# Substitutions in a minibinder against HesB

The target was the bacterial Fe-S cluster assembly protein HesB.

Target sequence: MLTLTENACTIVKQMTDVSTVPDTAGLRISAAEAGFTVVASEEPAAGDRVVEQDGATVFLDPTAAEQLDAMVLDAGVDDTGAVQFGLMAQA

Starting binder sequence: SNIASMTPAPPPPGAEGEGGGEHFLFTNHEVREGESDDAILSELLRKARRRYRRYRPNASKKEIREFMRFARRLFEKAIREAR

Predicted structure:
């Protein structure tokens, strides 16, 4: 199962904490040929895996759930101000 | 609504040569009312190119074009998914 670092949880919460959204939205991550799409979503789609950790909610499409299984999602801001994500194996 | 992507990128400066992890550059845009899909895509591409050039200031033109090709495909997919 995918896990998030504290930094990744913070960024996920920031992206889903939009004013006036009337739900417990999550960040939906979908697999693509290279990389992932990321969209704030009000609810998971059919077949999504739901990951909840430290107040962060992520919805994974089935392919992303498989690719990110046993992975750790980390996030940070580099010295140029850009957000980066990293994926590392658990263990 | 917030639209973003995680586009594959080389490791950050200073971490080069370390194996094990995959790295992604994050680009996002909060869609405004009445903004067309073309306007959304154009803004995302402009942001992604600027961010990549800052992230890798020594990147070749070929490297930048390859990153932008992947980013465009991801942005187009994300825009379709955000409806």
């Amino acid at each position: 199962m995918l896990t998030l670092t504290e930094n990744a949880c913070t960024i996920v919460k920031q992206m889903t904490d939009v004013s006036t959204v009337p739900d417990t939205a999550g960040l939906r991550i979908s697999a693509a040929e290279a990389g992932f799409t990321v969209v704030a979503s009000e609810e998971p789609a059919a077949g999504d895996r739901v990951v909840e950790q430290d107040g962060a909610t992520v919805f994974l499409d089935p392919t992303a759930a498989e690719q990110l299984d046993a992975m750790v999602l980390d996030a940070g801001v580099d010295d140029t101000g850009a957000v980066q994500f990293g994926l590392m194996a658990q263990a | 609504s917030n639209i973003a992507s995680m586009t594959p990128a080389p490791p950050p400066p200073g971490a080069e040569g370390e194996g094990g992890g995959e790295h992604f550059l994050f680009t996002n845009h909060e869609v405004r009312e009445g903004e067309s899909d073309d306007a959304i895509l154009s803004e995302l591409l402009r942001k992604a190119r600027r961010r990549y050039r800052r992230y890798r200031p020594n990147a070749s033109k070929k490297e930048i074009r390859e990153f932008m090709r992947f980013a465009r495909r991801l942005f187009e997919k994300a825009i379709r998914e955000a409806r």

All structures and outcomes here were predicted by a structural model and, though plausible, have not been checked by experiment.

## 1. A4->Y

The substitution A4->Y, in the binder's first strand, was predicted to weaken binding. Alanine had rested against target V38 and shared a backbone hydrogen bond with it. With tyrosine, the binder could not be placed reliably, perhaps because the ring was too bulky for closely paired strands. The starting design remained the running best.

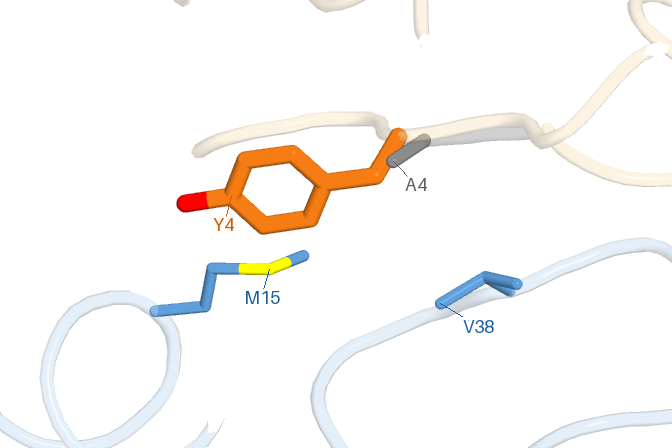
Binder A4->Y beside target M15 and V38, with the old side chain in gray, the new one in orange and target residues in blue. The close-ups each come from a single predicted structure, whose polar contacts are dashed; the text counts only contacts that most of the models share.

## 2. M6->F and R54->E

With M6->F in the first strand and R54->E in the first helix, predicted affinity decreased. Binder M6 had lain among hydrophobic target residues F36, V38 and F85, while binder R54 had touched target T80. The variant had no dependable binding arrangement and was dropped. Either the rigid ring or the charge reversal could have been responsible.

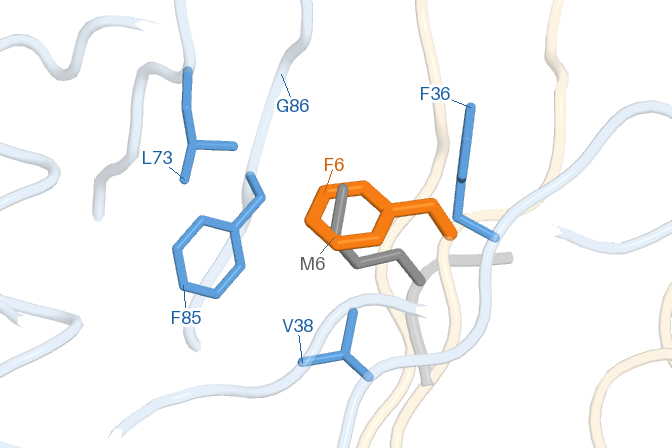
Binder M6->F among target F36, V38, L73, F85 and G86.

## 3. P8->K and F70->K

Combining P8->K in the first strand with F70->K in the second helix was predicted to strengthen binding. Binder K8 kept proline's contacts with target loop residues A34 and G35 and added hydrogen bonds to the backbone of target E33 and A34. Unlike proline, lysine has a backbone NH to donate, which probably extended the strand pairing. Binder K70 touched target A34, as phenylalanine had. Both substitutions entered the running best, though this variant did not separate their effects.

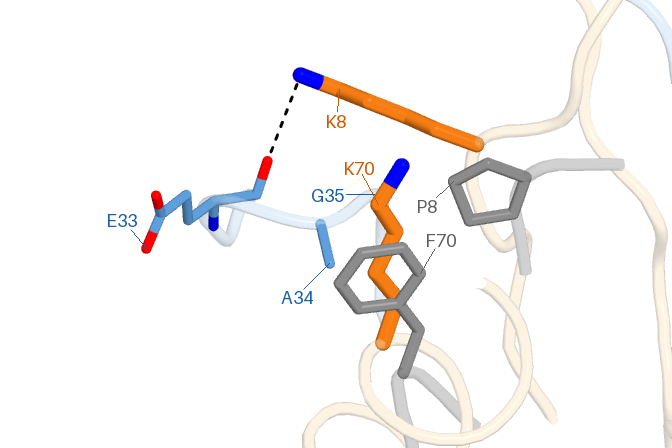
Binder P8->K and F70->K around target E33, A34 and G35.

## 4. S5->V and F24->Y

After S5->V in the first strand and F24->Y in the second, the modelled interface improved. Serine had only grazed the target, whereas valine, a branched residue suited to strands, settled against target T37. Binder Y24 kept the ring contacts with target F36 and L87. Nearby, binder M6 traded target F85 for L87, and binder F26 lost target V38. The pair was carried forward, with neither substitution singled out as the cause.

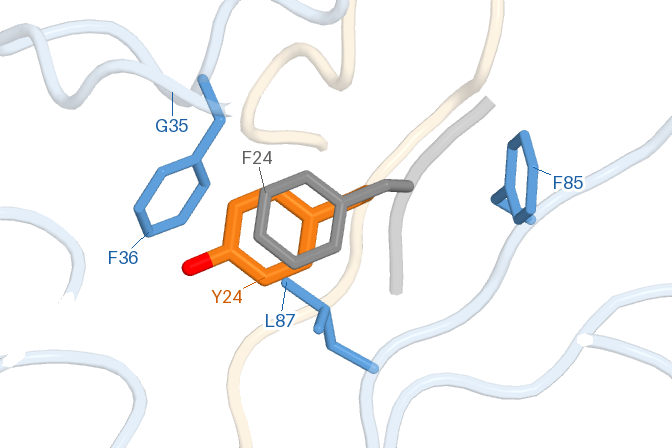
Binder F24->Y with target G35, F36, F85 and L87.

## 5. A4->I and F26->L

The variant carrying A4->I in the first strand and F26->L in the second was predicted to bind far more weakly. Binder A4 had paired with the backbone of target V38, and binder F26 had covered target V83, Q84 and F85. No reliable complex emerged afterwards. Crowding at position 4 and loss of the broad ring were both plausible causes, and neither substitution was kept.

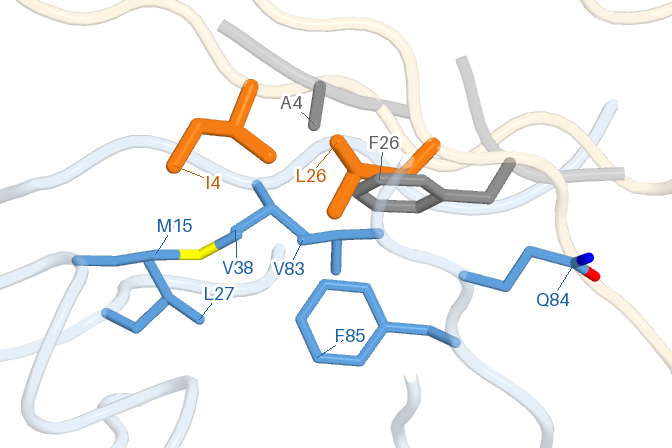
Binder F26->L and A4->I with target M15, L27, V38, V83, Q84 and F85.

## 6. K8->P

Predicted affinity decreased with K8->P, a return to the starting residue in the first strand. Proline touched target A34 and G35 but lost the hydrogen bonds to the E33 and A34 backbone. Gains elsewhere, including backbone bonds from binder E22 and Y24 to target L87 and F85 respectively, did not compensate. This isolated position 8 and suggested that its hydrogen bonding mattered. Lysine stayed.

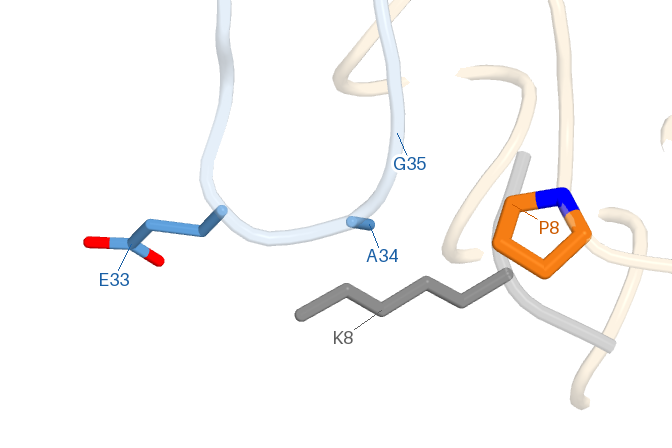
Binder K8->P next to target E33, A34 and G35.

## 7. T7->Q

T7->Q, in the first strand, was predicted to strengthen binding. Threonine had only brushed target A34, and glutamine made similarly faint contact with A34 and G35. A hydrogen bond appeared elsewhere, between binder R51 and target Q84, but the local contacts did not explain the gain. Q7 joined the running best.

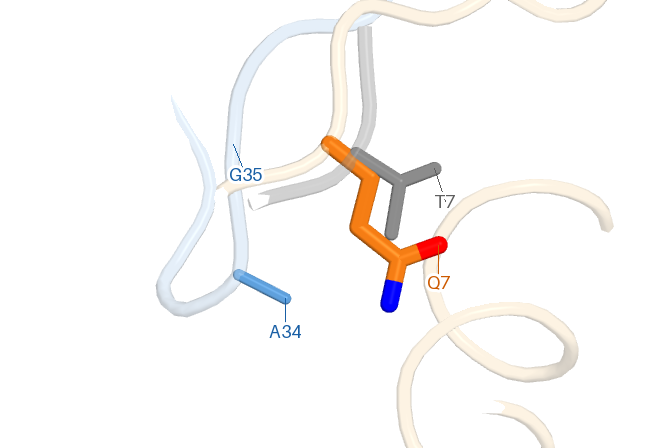
Binder T7->Q near target A34 and G35.

## 8. M6->L

With M6->L in the first strand, the binder was predicted to bind more tightly. Methionine had reached target I29, F36, V38, L73 and L87. Leucine kept the backbone hydrogen bond to target F36 and nestled against V38, F85 and L87. Its reach was narrower, but a compact, less flexible side chain may have fitted this hydrophobic patch at a lower cost in lost motion. L6 was carried forward.

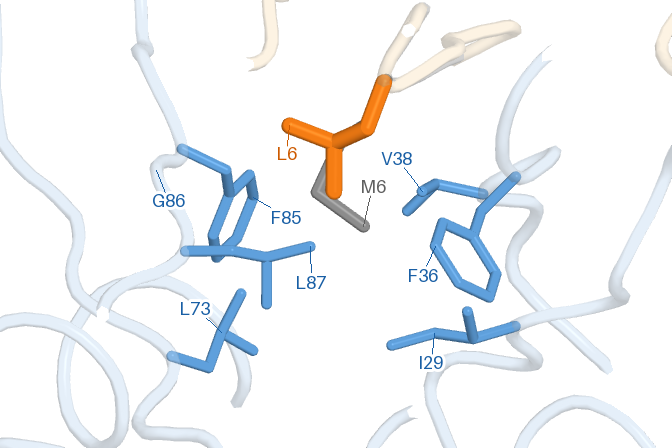
Binder M6->L among target I29, F36, V38, L73, F85 and L87.

## 9. N2->Y

Following N2->Y, at the start of the first strand, the modelled interface deteriorated. Asparagine and tyrosine both leaned on M15 in a target helix, so the ring found no new partner. The contacts offered no clear reason for the decline, and the binder kept N2.

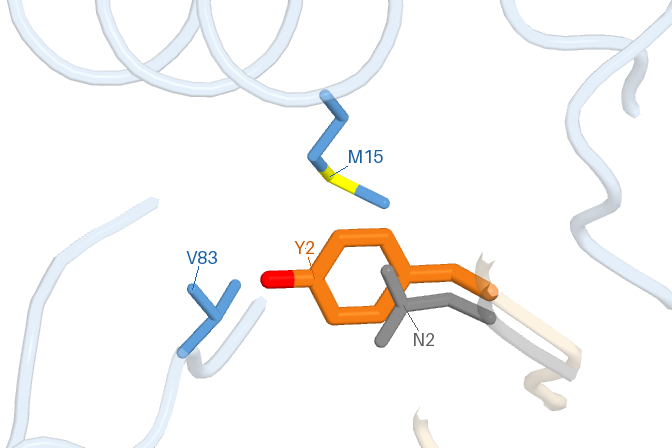
Binder N2->Y with target M15 and V83.

## 10. L6->Q

L6->Q, in the first strand, was predicted to weaken binding greatly. Glutamine preserved the backbone bond to target F36, still touched target F85 and added a hydrogen bond to its backbone. However, it lost leucine's contacts with target V38 and L87, although binder A4 and F26 now met V38. Placing a polar amide in this hydrophobic patch probably cost more than the new bond returned. Leucine was retained.

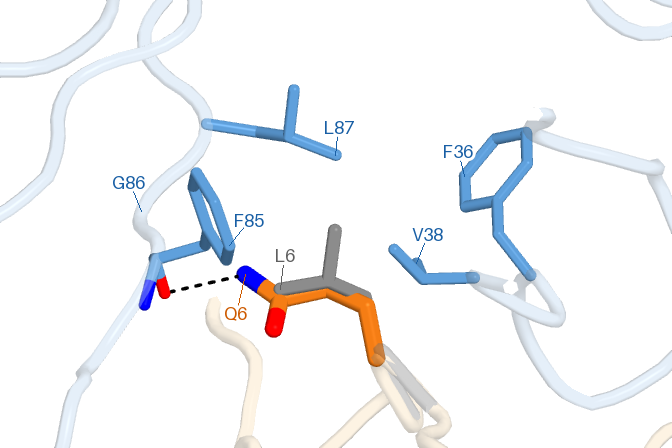
Binder L6->Q surrounded by target F36, V38, F85, G86 and L87.

## 11. R51->E

R51->E, in the first helix, left predicted affinity essentially unchanged. Arginine had hydrogen bonded to target Q84, whereas glutamate made no lasting contact with the target. That bond therefore seemed to contribute little, which also made it a doubtful explanation for the gain in variant 7. The running best kept R51.

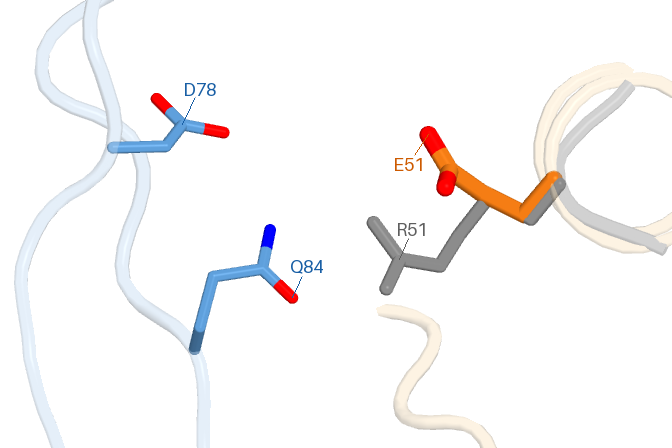
Binder R51->E near target D78 and Q84.

## 12. I3->G and L74->M

With I3->G in the first strand and L74->M in the second helix, the modelled interface deteriorated sharply. Binder I3 had scarcely met target V38, while binder L74 had rested on target A34 and G35. The variant's position on the target was uncertain, and it was set aside. Flexible glycine may have loosened the strand, or methionine may have fitted the target loop poorly.

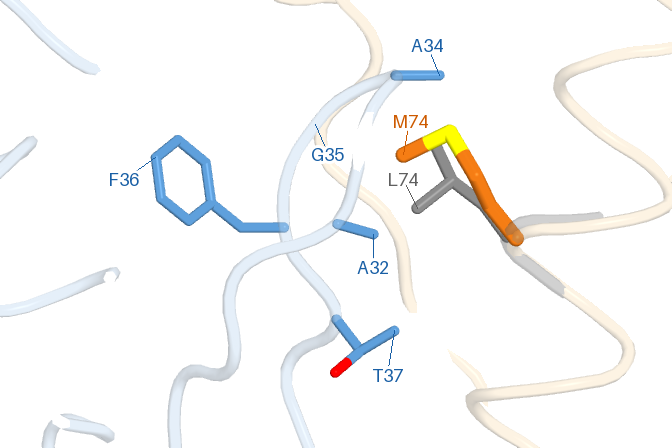
Binder L74->M, with the variant overlaid on the earlier design's pose, beside target A32, A34, G35, F36 and T37.

## 13. K8->Y and Y24->F

The variant with K8->Y in the first strand and Y24->F in the second was predicted to bind about as tightly as the running best. Binder Y8 lost the bond to target E33 but kept the backbone pairing with A34 and touched A34 and G35. Binder F24 met target F36 and L87, as tyrosine had. Unless opposing effects cancelled, neither the lysine's charge nor the Y24 hydroxyl was essential. The pair was not adopted.

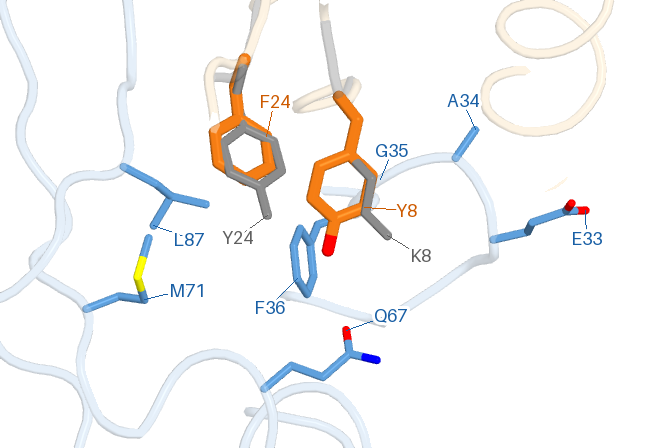
Binder K8->Y and Y24->F with target E33, A34, G35, F36 and L87.

## 14. Y24->R

Y24->R, in the second strand, decreased predicted affinity. Tyrosine had lain against target F36 and L87, but arginine held only L87, and binder L6 also lost contact with target V38. A flexible, charged side chain appeared to be a poor replacement for an aromatic ring on this nonpolar surface. The binder kept Y24.

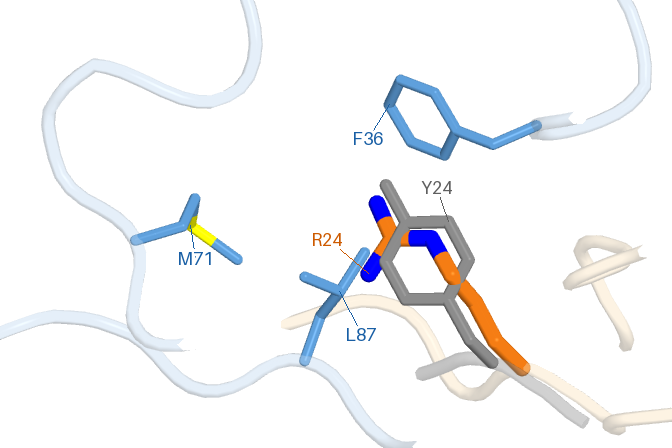
Binder Y24->R beside target F36, M71 and L87.

## 15. F26->Q and L74->R

Together, F26->Q in the second strand and L74->R in the second helix were predicted to weaken binding severely. Binder F26 had spanned target V83, Q84 and F85, and binder L74 had sat against target A34 and G35. The variant gave no trustworthy bound structure and was discarded. Both substitutions put polar groups where hydrophobic ones had met the target, so either could have caused the loss.

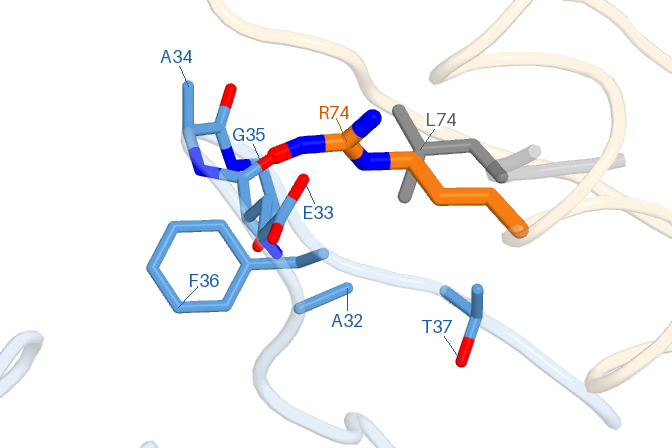
Binder L74->R alongside the target stretch from A32 to T37.

## 16. N2->I and K8->R

With N2->I and K8->R, both in the first strand, the binder was predicted to bind more weakly. Isoleucine touched target M15, as asparagine had. Arginine kept lysine's bonds to target E33 and A34, touched G35, and added hydrogen bonds to target Q67 and the A32 backbone. These richer contacts did not account for the decline, and the running best was unchanged.

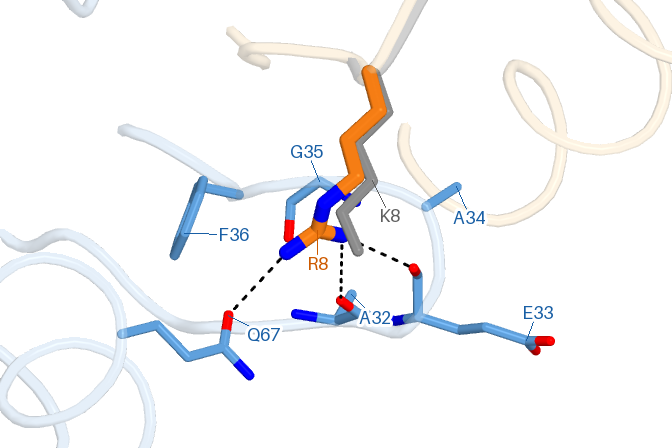
Binder K8->R with target A32, E33, A34, G35 and Q67.

## 17. N2->W

The first-strand substitution N2->W was predicted to weaken binding. Where asparagine had met only target M15, tryptophan spread across M15, L27, V38, V39 and A40, and binder K8 gained contact with target G35. The wider coverage left the result unexplained. As in variant 9, a small polar residue may simply have suited this strand end better, and N2 stayed.

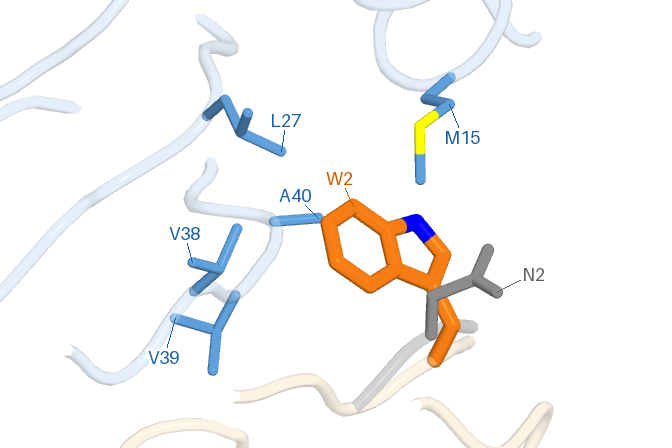
Binder N2->W among target M15, L27, V38, V39 and A40.

## 18. S1->P and Q7->M

After S1->P at the binder's N-terminus and Q7->M in the first strand, predicted affinity decreased steeply. Neither serine nor proline engaged the target consistently. Methionine rested on target A34, which glutamine had only skimmed, and binder L74 shifted from target A34 toward F36 and T37. These modest rearrangements did not explain so large a loss. Both substitutions were dropped.

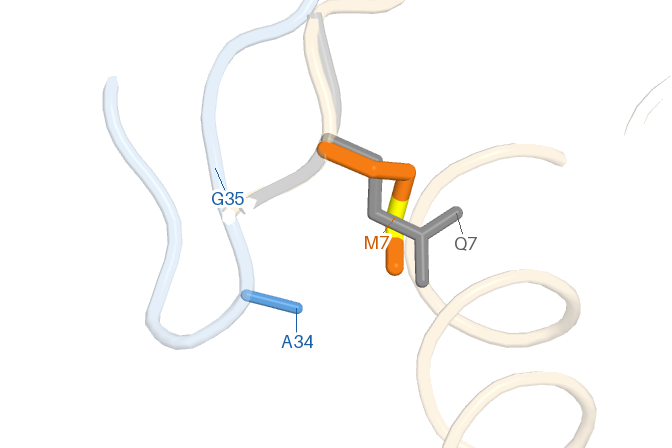
Binder Q7->M next to target A34 and G35.

## 19. K8->R and G17->E

Pairing K8->R in the first strand with G17->E in a binder loop made no appreciable difference to predicted binding. Arginine again added hydrogen bonds to target Q67 and the A32 backbone, while binder position 17 had no persistent target contact before or after. Arginine thus looked roughly neutral, pointing tentatively to N2->I as the liability in variant 16. Neither substitution was adopted.

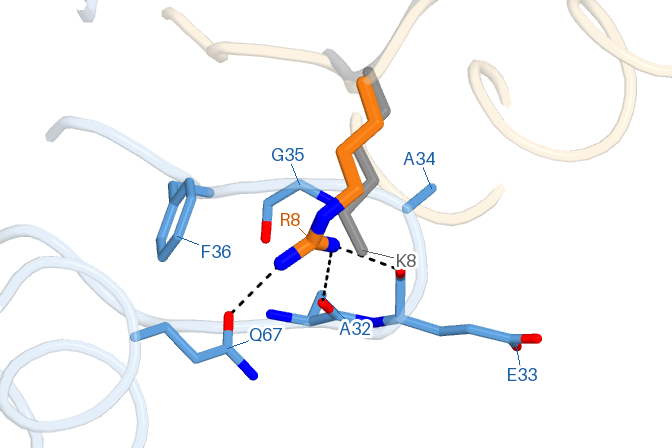
Binder K8->R near target Q67 and the stretch from A32 to F36.

## The overall best design

Variant 8 was the overall best, carrying S5->V, M6->L, T7->Q, P8->K, F24->Y and F70->K. It was predicted to bind far more tightly than the starting design, and its interface was modelled with confidence.

Final binder sequence: SNIAVLQKAPPPPGAEGEGGGEHYLFTNHEVREGESDDAILSELLRKARRRYRRYRPNASKKEIREFMRKARRLFEKAIREAR

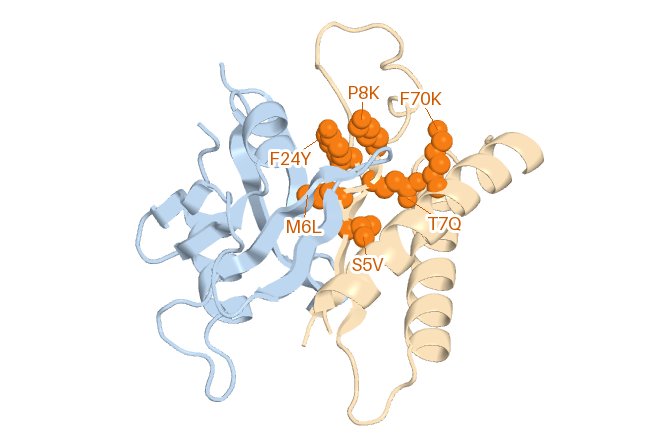
The whole final complex, with the target in pale blue, the binder in pale orange and side chains that differ from the start as orange spheres.

## What HesB wants from a binder

The predictions favored a binder strand paired with the target's backbone, with binder A4, L6 and K8 bonded to target V38, F36 and A34 respectively. Position 6 did best with a compact hydrophobic side chain facing target V38, F85 and L87: leucine beat methionine, and glutamine fell far behind. Position 8 seemed chiefly to need a free backbone NH, since proline was worse than lysine, while tyrosine and arginine each appeared in a neutral pair. Glutamine was preferred to threonine at position 7 for unclear reasons.

Beside that strand, the favored design held aromatic rings at position 24, against target F36 and L87, and at position 26, against target V83 to F85. Binder V5 met target T37, and binder K70 and L74 met the target loop around A34, although these positions and position 26 were only changed in pairs. Binder K77, A78 and E81 gathered around target T37 and were never varied.

The predictions argued against glutamine at position 6, arginine at 24, proline at 8 and large aromatics at 2 or 4. Paired substitutions also suggested caution with glycine in the first strand, with replacing F26 or L74, and with S1->P alongside Q7->M. Extra contacts alone were a poor guide to predicted affinity, which appeared to depend more on intact backbone pairing and well-fitted hydrophobic side chains.